A tryptophan, lodged in a loop beside a helix bearing tyrosine and leucine, was the landmark of this site. It belonged to an AAA+ superfamily protein from Indibacter alkaliphilus, possibly a single domain of it, and the binder was a nanobody. All structures and binding effects described here were computed, and however credible they seem, none was measured.

Target sequence: MKIHFARGAVFENLILTEILKNELNQGQKPNVYYWRDNHQNVVDIIQEKNSKLIAYEIKSSETYHLDFLKGLKYIKKLAPDTTLKLIYAGELYQEREGIQIRNWKNLE

Starting nanobody: QVQLQESGGGLVQAGGSLRLSCAASGNTSGLASMGWYRQAPGKEREFVAGIFLRHIFYADSVKGRFTISRDNAKNTVYLQMNSLKPEDTAVYYCAAALFGEMKMYWGQGTQVTVSS

Modelled complex:
């Protein structure tokens, strides 16, 4: 039987919590924004770190889908030097089209 | 809907300067990004410079020569282009993005021609 993560806001809150804990453990003040409207997301979270931007798309799925990169690709067009991360519940650890694909337990 | 009005293009000799302007009007609440892209004949449209969430970005080919700035009160972005090269010859497009959308709004473009 697979372990299923809670979907939607609960999974996003877990990822946000891990980002905040990582910043505090490094002695840094968190500077994190949502980039989404009430009904749709472009990406879930924008973080300012060391005068750079990091954009996160967060999916609770254990299975990678090509659609997952859509919002990050849009951000890449607006801000080419932004670090782009897809965080999900699966095990891929790679880079595709300049987008880092990571499991939620390994945000680096 | 956002409308973009560009100005400032023209013909200039290599080494010269031009200043482009782009004013945004319409529903400009939530402007997240404004910037400049360019397209030379036979090439893909490419990023030149942009402002996203108060951060400024430049393409490597224009760093140190071009400067982007913004007048928030007028919803206007400027591109100061110095030390122009013939390779900078292109149609320059202003673009804008609103927070919460995956749609870029485009101006009609302005021609910049740099003669040797």

Numbering runs sequentially along each chain, without an antibody scheme. At the outset, the nanobody's CDR2 lay against the target's Ile46, Leu53 and Ala79, CDR3 met Trp35, Val42 and the Tyr74 helix, and the framework reached Lys77 and Pro80. Each step mutated the incumbent, the best design so far, and was judged against it.

The first step changed phenylalanine 52 to glutamate, leucine 98 to isoleucine and phenylalanine 99 to asparagine. Phe52 had nestled among the target's Trp35, Leu53, Ile75, Leu78 and Ala79, while the other two met Trp35, Leu98 only faintly. The predicted loss was large, and no binding mode could be assigned with confidence. Polar groups probably suited this oily surface poorly, although no single mutation could be blamed.

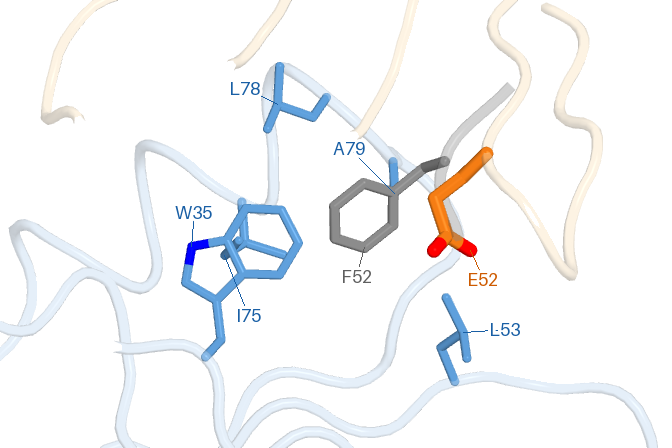
Phenylalanine 52 to glutamate, laid onto the earlier pose near target Trp35, Leu53 and Leu78, with the old side chain gray, the new one orange and target residues blue. In every panel, a dashed line is a polar contact in that particular model; the description keeps to bonds found in a majority of the models.

Next, CDR2 leucine 53, which rested on the target's Ile46, was changed to aspartate. This was predicted to be strongly deleterious, and the nanobody's placement became uncertain. A carboxylate is costly to strip of water, and the target's nearby Glu48 may have repelled it.

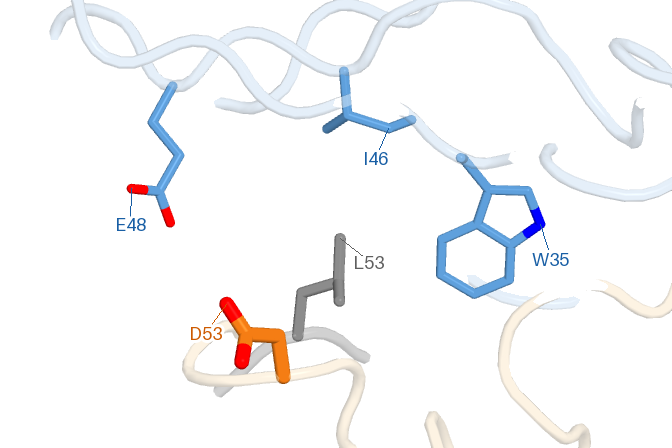
Leucine 53 to aspartate, laid onto the earlier pose beside target Trp35, Ile46 and Glu48.

Phenylalanine 52 to glutamine tested the residue in the target's hydrophobic patch on its own. The mutation was expected to reduce affinity sharply, and it yielded no reliable complex. Even an uncharged amide seemed unwelcome, presumably because the surrounding side chains offered it few hydrogen bonds.

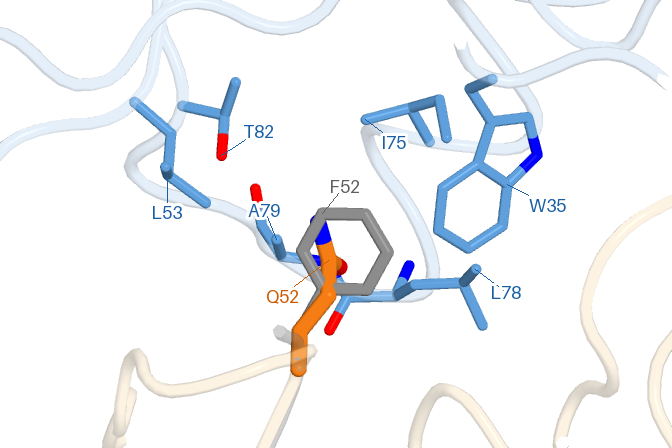
Phenylalanine 52 to glutamine, overlaid on the earlier pose among target Trp35, Leu53, Ile75, Leu78 and Ala79.

In CDR3, the mutation of phenylalanine 99 to isoleucine replaced a ring that leaned on the target's Trp35. The effect was predicted to be neutral, and the incumbent stayed. Isoleucine made the same contact, suggesting that it did not require an aromatic partner.

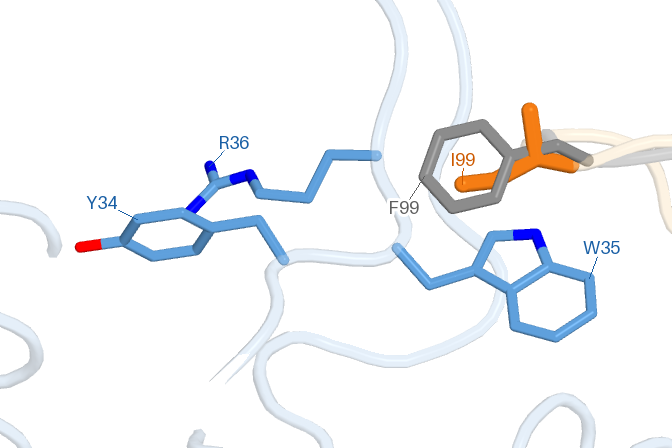
Phenylalanine 99 to isoleucine, with target Tyr34, Trp35 and Arg36.

The following step took glycine 100, which skimmed the target's Trp35, Asp37 and Val42, to leucine. A predicted loss followed, with no dependable pose. A bulky side chain may have been hard to accommodate so close to the target's loop.

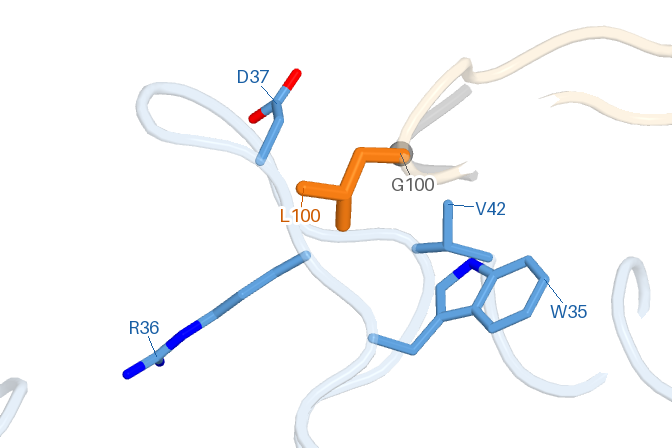
Leucine in place of glycine 100, laid onto the earlier pose near target Trp35, Asp37 and Val42.

Phenylalanine 52 to tryptophan put a larger ring at the contact with the target's Leu53, Ile75 and Leu78. It was predicted to destabilize the complex severely, leaving the docking unresolved. Since the indole is largely nonpolar, the likely problem was its size.

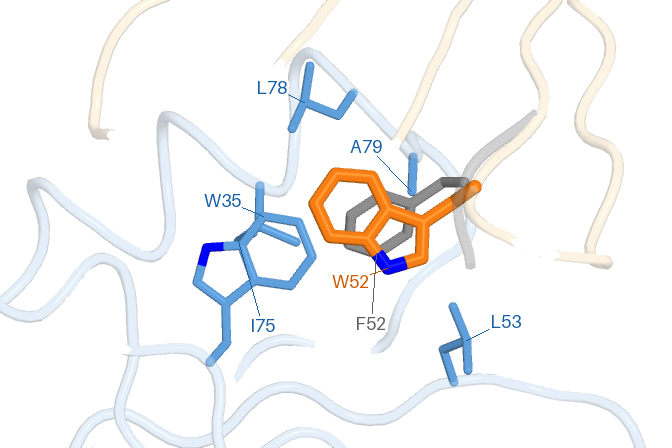
Phenylalanine 52 to tryptophan, superposed on the earlier pose with target Trp35, Leu53, Ile75, Leu78 and Ala79.

Leucine 98 to arginine altered a CDR3 residue that only grazed the target's Trp35. The mutation was expected to enhance affinity, and this design became the incumbent. Arginine itself made no closer contact, but the nanobody's His55 now met the target's Lys52, Phe99 reached Tyr33, and the backbone of Glu101 hydrogen-bonded to Trp35. The benefit may have come indirectly, through the way the loop settled.

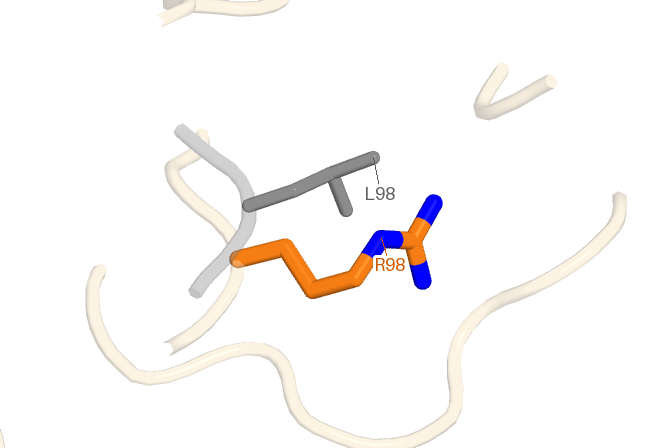
Leucine 98 to arginine, with no target residue close enough to be drawn.

With Arg98 in place, methionine 102, lying across the target's Val42, Lys70 and Tyr74, was changed to leucine. This was predicted to be deleterious. Leucine kept those partners, but the newly gained contacts of the nanobody's Phe99 and Glu101 disappeared. A branched side chain perhaps fitted less easily than flexible methionine and displaced the loop.

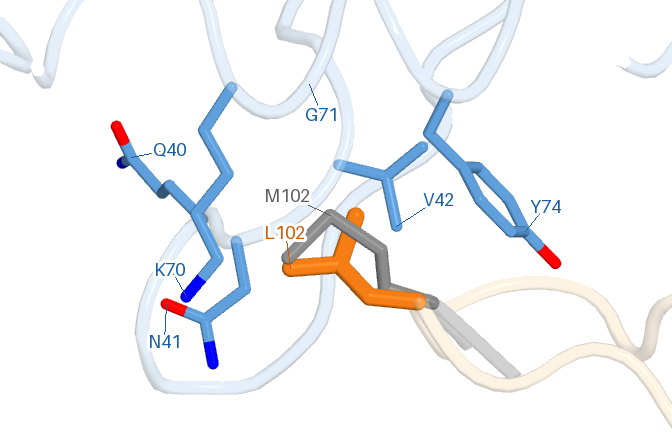
Methionine 102 to leucine, with target Val42, Lys70, Gly71 and Tyr74.

Glycine 100 to tyrosine added a ring where the incumbent brushed the target's Trp35, Arg36, Asp37, Gln40 and Val42. The step was expected to reduce affinity. Tyrosine made only glancing contact with Gln40 and Val42. Although CDR3 gained contacts with the target's Ile46, Gly71 and Tyr74, the nanobody's Ala32 and Phe52 left Trp35, and its Leu53 left Tyr33. Bulk here apparently shifted the interface without adding much packing of its own.

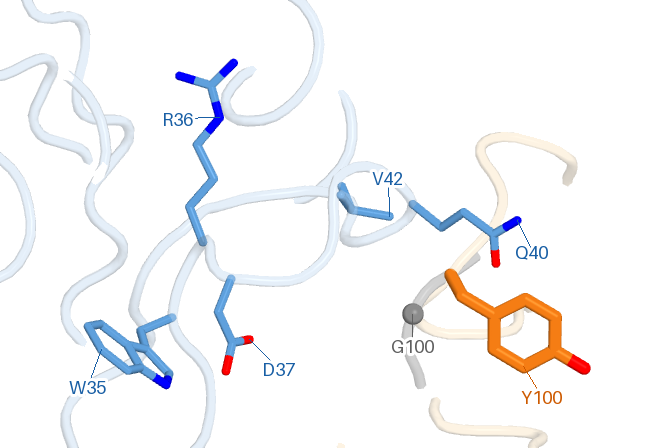
Glycine 100 to tyrosine, near target Trp35, Asp37, Gln40 and Val42.

One step then combined phenylalanine 52 to leucine, phenylalanine 57 to glutamate and glycine 100 to serine. Phe52 had occupied the hydrophobic patch, Phe57 had covered the target's Leu53 and Ala79 through Asp81, and Gly100 had bordered the Trp35 loop. Together they gave a predicted gain, and all were carried forward.

Leu52 retained the target's Leu53 and Ala79, and Ser100 lightly touched Gln40 and Asn41. Glu57 lay along Ala79 through Asp81 and hydrogen-bonded to the backbone of Asp81, despite their like charges. The nanobody's Phe99 formed a backbone-to-backbone hydrogen bond with Val42, and the backbone of Arg98 bonded to Tyr74. These bonds may have outweighed losses such as the bond from its His55 to the target's Glu48, but the credit could not be divided among the mutations.

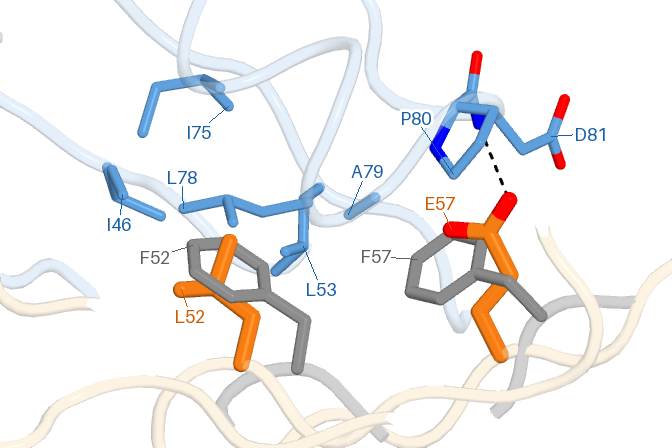
Phenylalanine 52 to leucine and phenylalanine 57 to glutamate, with target Leu53, Ala79, Pro80 and Asp81.

Serine 33 to asparagine, arginine 54 to valine and serine 100 to isoleucine were tried together. The original residues had, respectively, pressed against the target's Leu78, hydrogen-bonded to Tyr33 and skirted Gln40 and Asn41. The set was predicted to destabilize the complex greatly, and no convincing pose emerged. Crowding at either serine position or the lost hydrogen bond could have contributed.

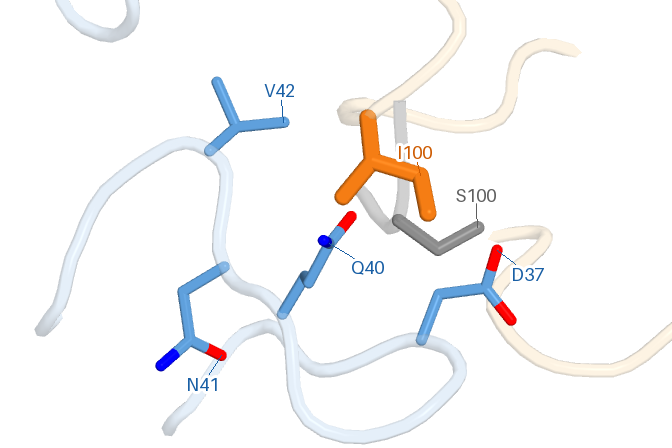
Serine 100 to isoleucine, with target Asp37, Gln40, Asn41 and Val42.

Phenylalanine 99 to tyrosine added a hydroxyl to a ring now enclosed by the target's Trp35, Val42, Ile46 and Ile75. The result was a large predicted loss. Tyrosine kept Trp35 and the backbone bond to Val42, but exchanged the isoleucines for Arg36. Despite some new contacts elsewhere, the nanobody's Arg98 and Glu101 lost their backbone bonds to the target's Tyr74. The hydroxyl probably drew the ring out of its nonpolar niche, pulling CDR3 along.

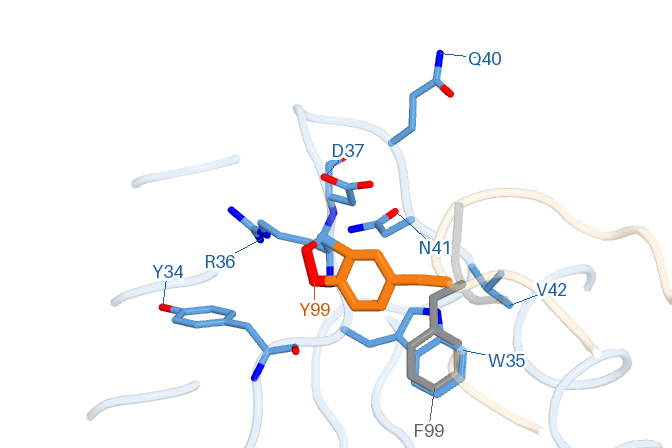
Phenylalanine 99 to tyrosine, with target Trp35, Arg36 and Val42.

Lysine 103, whose backbone hydrogen-bonded to the target's Tyr74, was then mutated to phenylalanine. Predicted affinity was essentially unchanged, and lysine was kept. The bond survived, as a main-chain interaction often can, although the nanobody's Met104 lost touch with the target's Lys77.

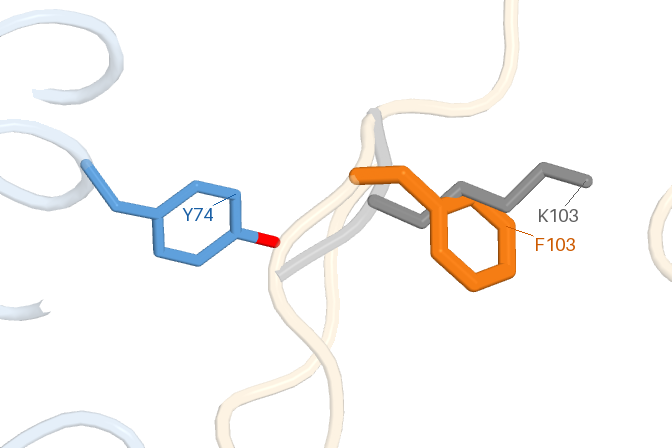
Lysine 103 to phenylalanine, beside target Tyr74.

Another step joined leucine 53 to phenylalanine, arginine 98 to lysine and glutamate 101 to arginine. The leucine had touched the target's Tyr33, Trp35 and Ile46, and the other two had bonded to Tyr74 through their backbones. The combination was expected to reduce affinity. Both bonds persisted, but Phe53 held only Trp35, while the nanobody's Leu52 and Glu57 slipped off Ala79 and Pro80. Poorer CDR2 packing was a plausible cause, though the CDR3 mutations could not be excluded.

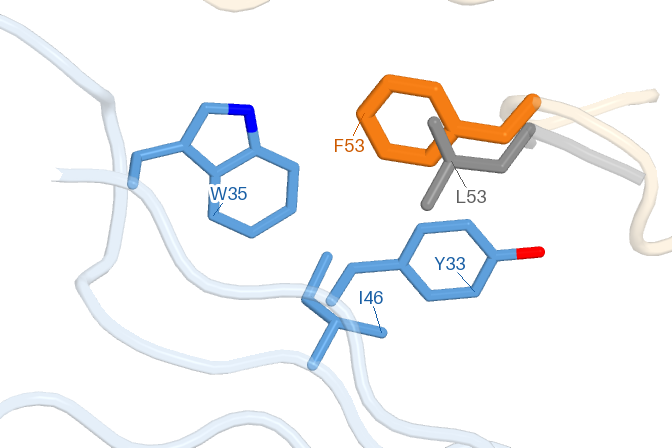
Leucine 53 to phenylalanine, with target Tyr33, Trp35 and Ile46.

Phenylalanine 99 to leucine revisited the residue among the target's Trp35, Val42, Ile46 and Ile75. It was predicted to be beneficial, and the variant took over as incumbent. Leucine preserved the Trp35 contact and the backbone bond to Val42 but gave up the other packing, so the contacts did not explain the gain. A smaller nonpolar group may simply have fitted with less strain.

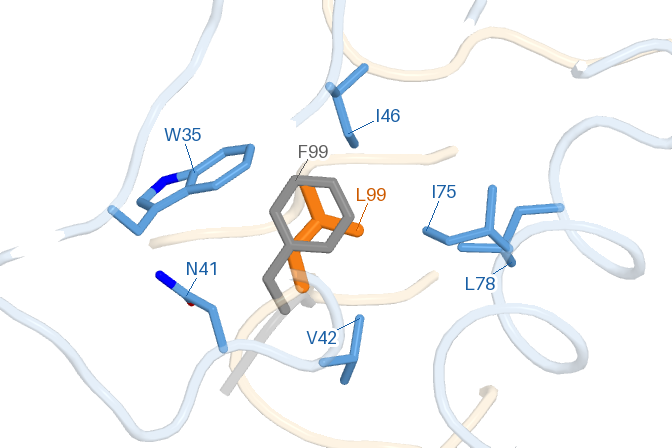
Phenylalanine 99 to leucine, among target Trp35, Val42, Ile46 and Ile75.

Serine 100, at the fringe of the target's Gln40 and Asn41, was next changed to proline. A steep loss was predicted, and the nanobody could not be placed reliably. Proline restricts the backbone and lacks an amide hydrogen, which may have disturbed the neighboring bond between Leu99 and the target's Val42.

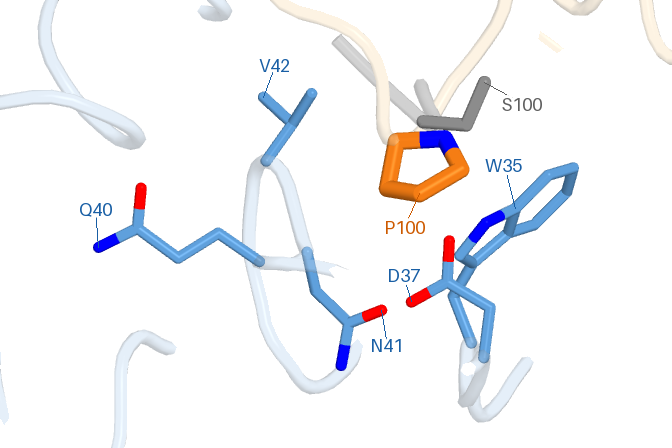
Serine 100 to proline, near target Gln40, Asn41 and Val42.

Arginine 54 to methionine removed a side chain that hydrogen-bonded to the target's Tyr33. The mutation was predicted to be neutral and was not adopted. Methionine hardly reached Tyr33, implying that the bond contributed little.

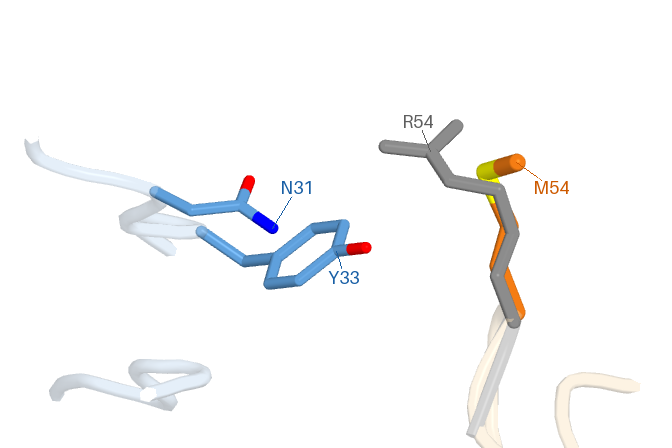
Arginine 54 to methionine, with target Asn31 and Tyr33.

Within CDR3, alanine 97 to serine, leucine 99 to valine and lysine 103 to alanine were introduced at once. Ala97 had touched the target's Leu78, Leu99 had engaged Trp35 and Val42, and the Lys103 backbone had bonded to Tyr74. Affinity was expected to fall markedly, and no trustworthy pose was found. A hydroxyl beside Leu78 or a shorter reach toward Trp35 might have been responsible, but neither was tested alone.

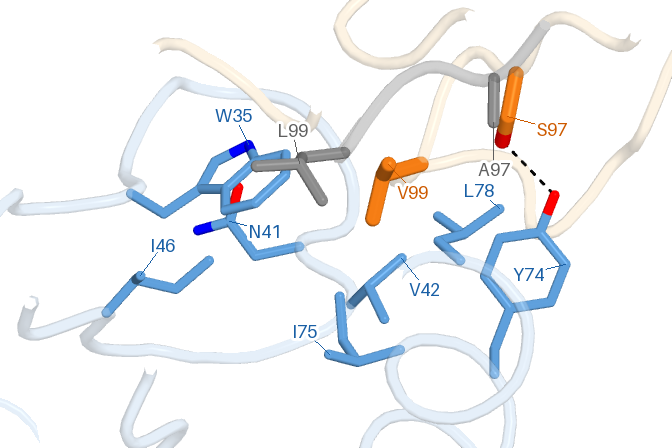
Leucine 99 to valine and alanine 97 to serine, with target Trp35, Val42, Tyr74 and Leu78.

Serine 33 to asparagine, on its own, enlarged the CDR1 residue that abutted the target's Leu78. It was predicted to be highly deleterious, with no well-defined complex. The space probably could not hold a larger polar group, and this mutation may have sufficed to spoil the earlier combination containing it.

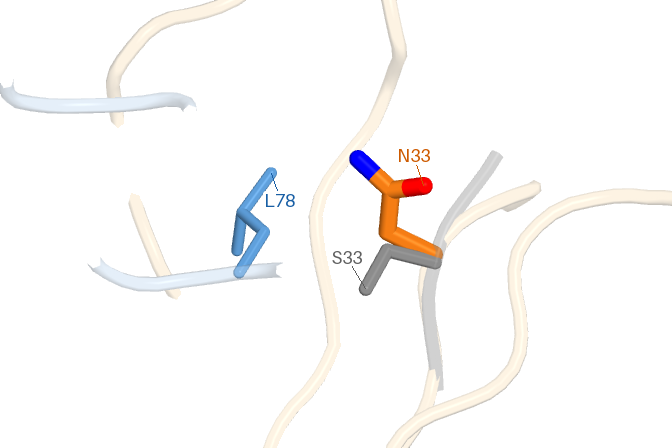
Serine 33 to asparagine, laid onto the earlier pose against target Leu78.

The best design overall was therefore the incumbent carrying Leu52, Glu57, Arg98, Leu99 and Ser100. It represented a large predicted gain over the starting nanobody, though its interface was modelled with only moderate confidence.

Final nanobody: QVQLQESGGGLVQAGGSLRLSCAASGNTSGLASMGWYRQAPGKEREFVAGILLRHIEYADSVKGRFTISRDNAKNTVYLQMNSLKPEDTAVYYCAAARLSEMKMYWGQGTQVTVSS

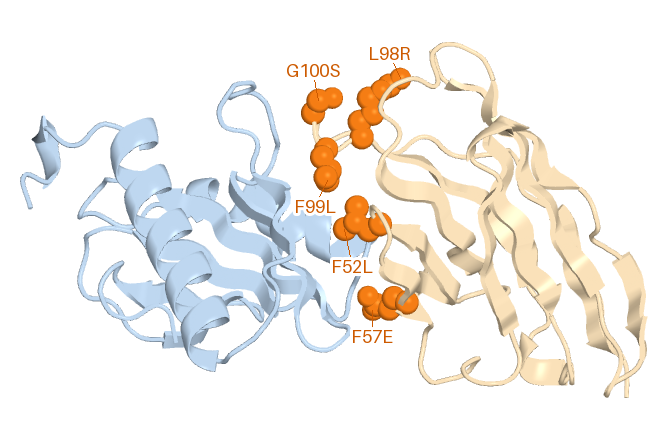
The final complex, with the target pale blue, the nanobody pale orange and the side chains that differ from the start shown as orange spheres.

For this target, the predictions favored moderately sized nonpolar side chains at the heart of the interface. These were the nanobody's Leu52 against the target's Leu53, Leu78 and Ala79, its Leu53 against Tyr33 and Ile46, Leu99 against Trp35, and Met102 across Val42 and Tyr74. They also favored keeping Ser33 and Ala97 small beside the target's Leu78, and a glycine or serine at nanobody position 100.

Around this core, the favored design used the CDR3 backbone to hydrogen-bond with the target's Val42 and Tyr74. Arginine was preferred to leucine at nanobody position 98, and Glu57 was accommodated, though never tested alone. Positions 54 and 103 each tolerated a nonpolar replacement. The mutations the predictions warned against were polar residues or tryptophan at 52, aspartate at 53, asparagine at 33, tyrosine at 99, leucine at 102, and bulk or proline at 100.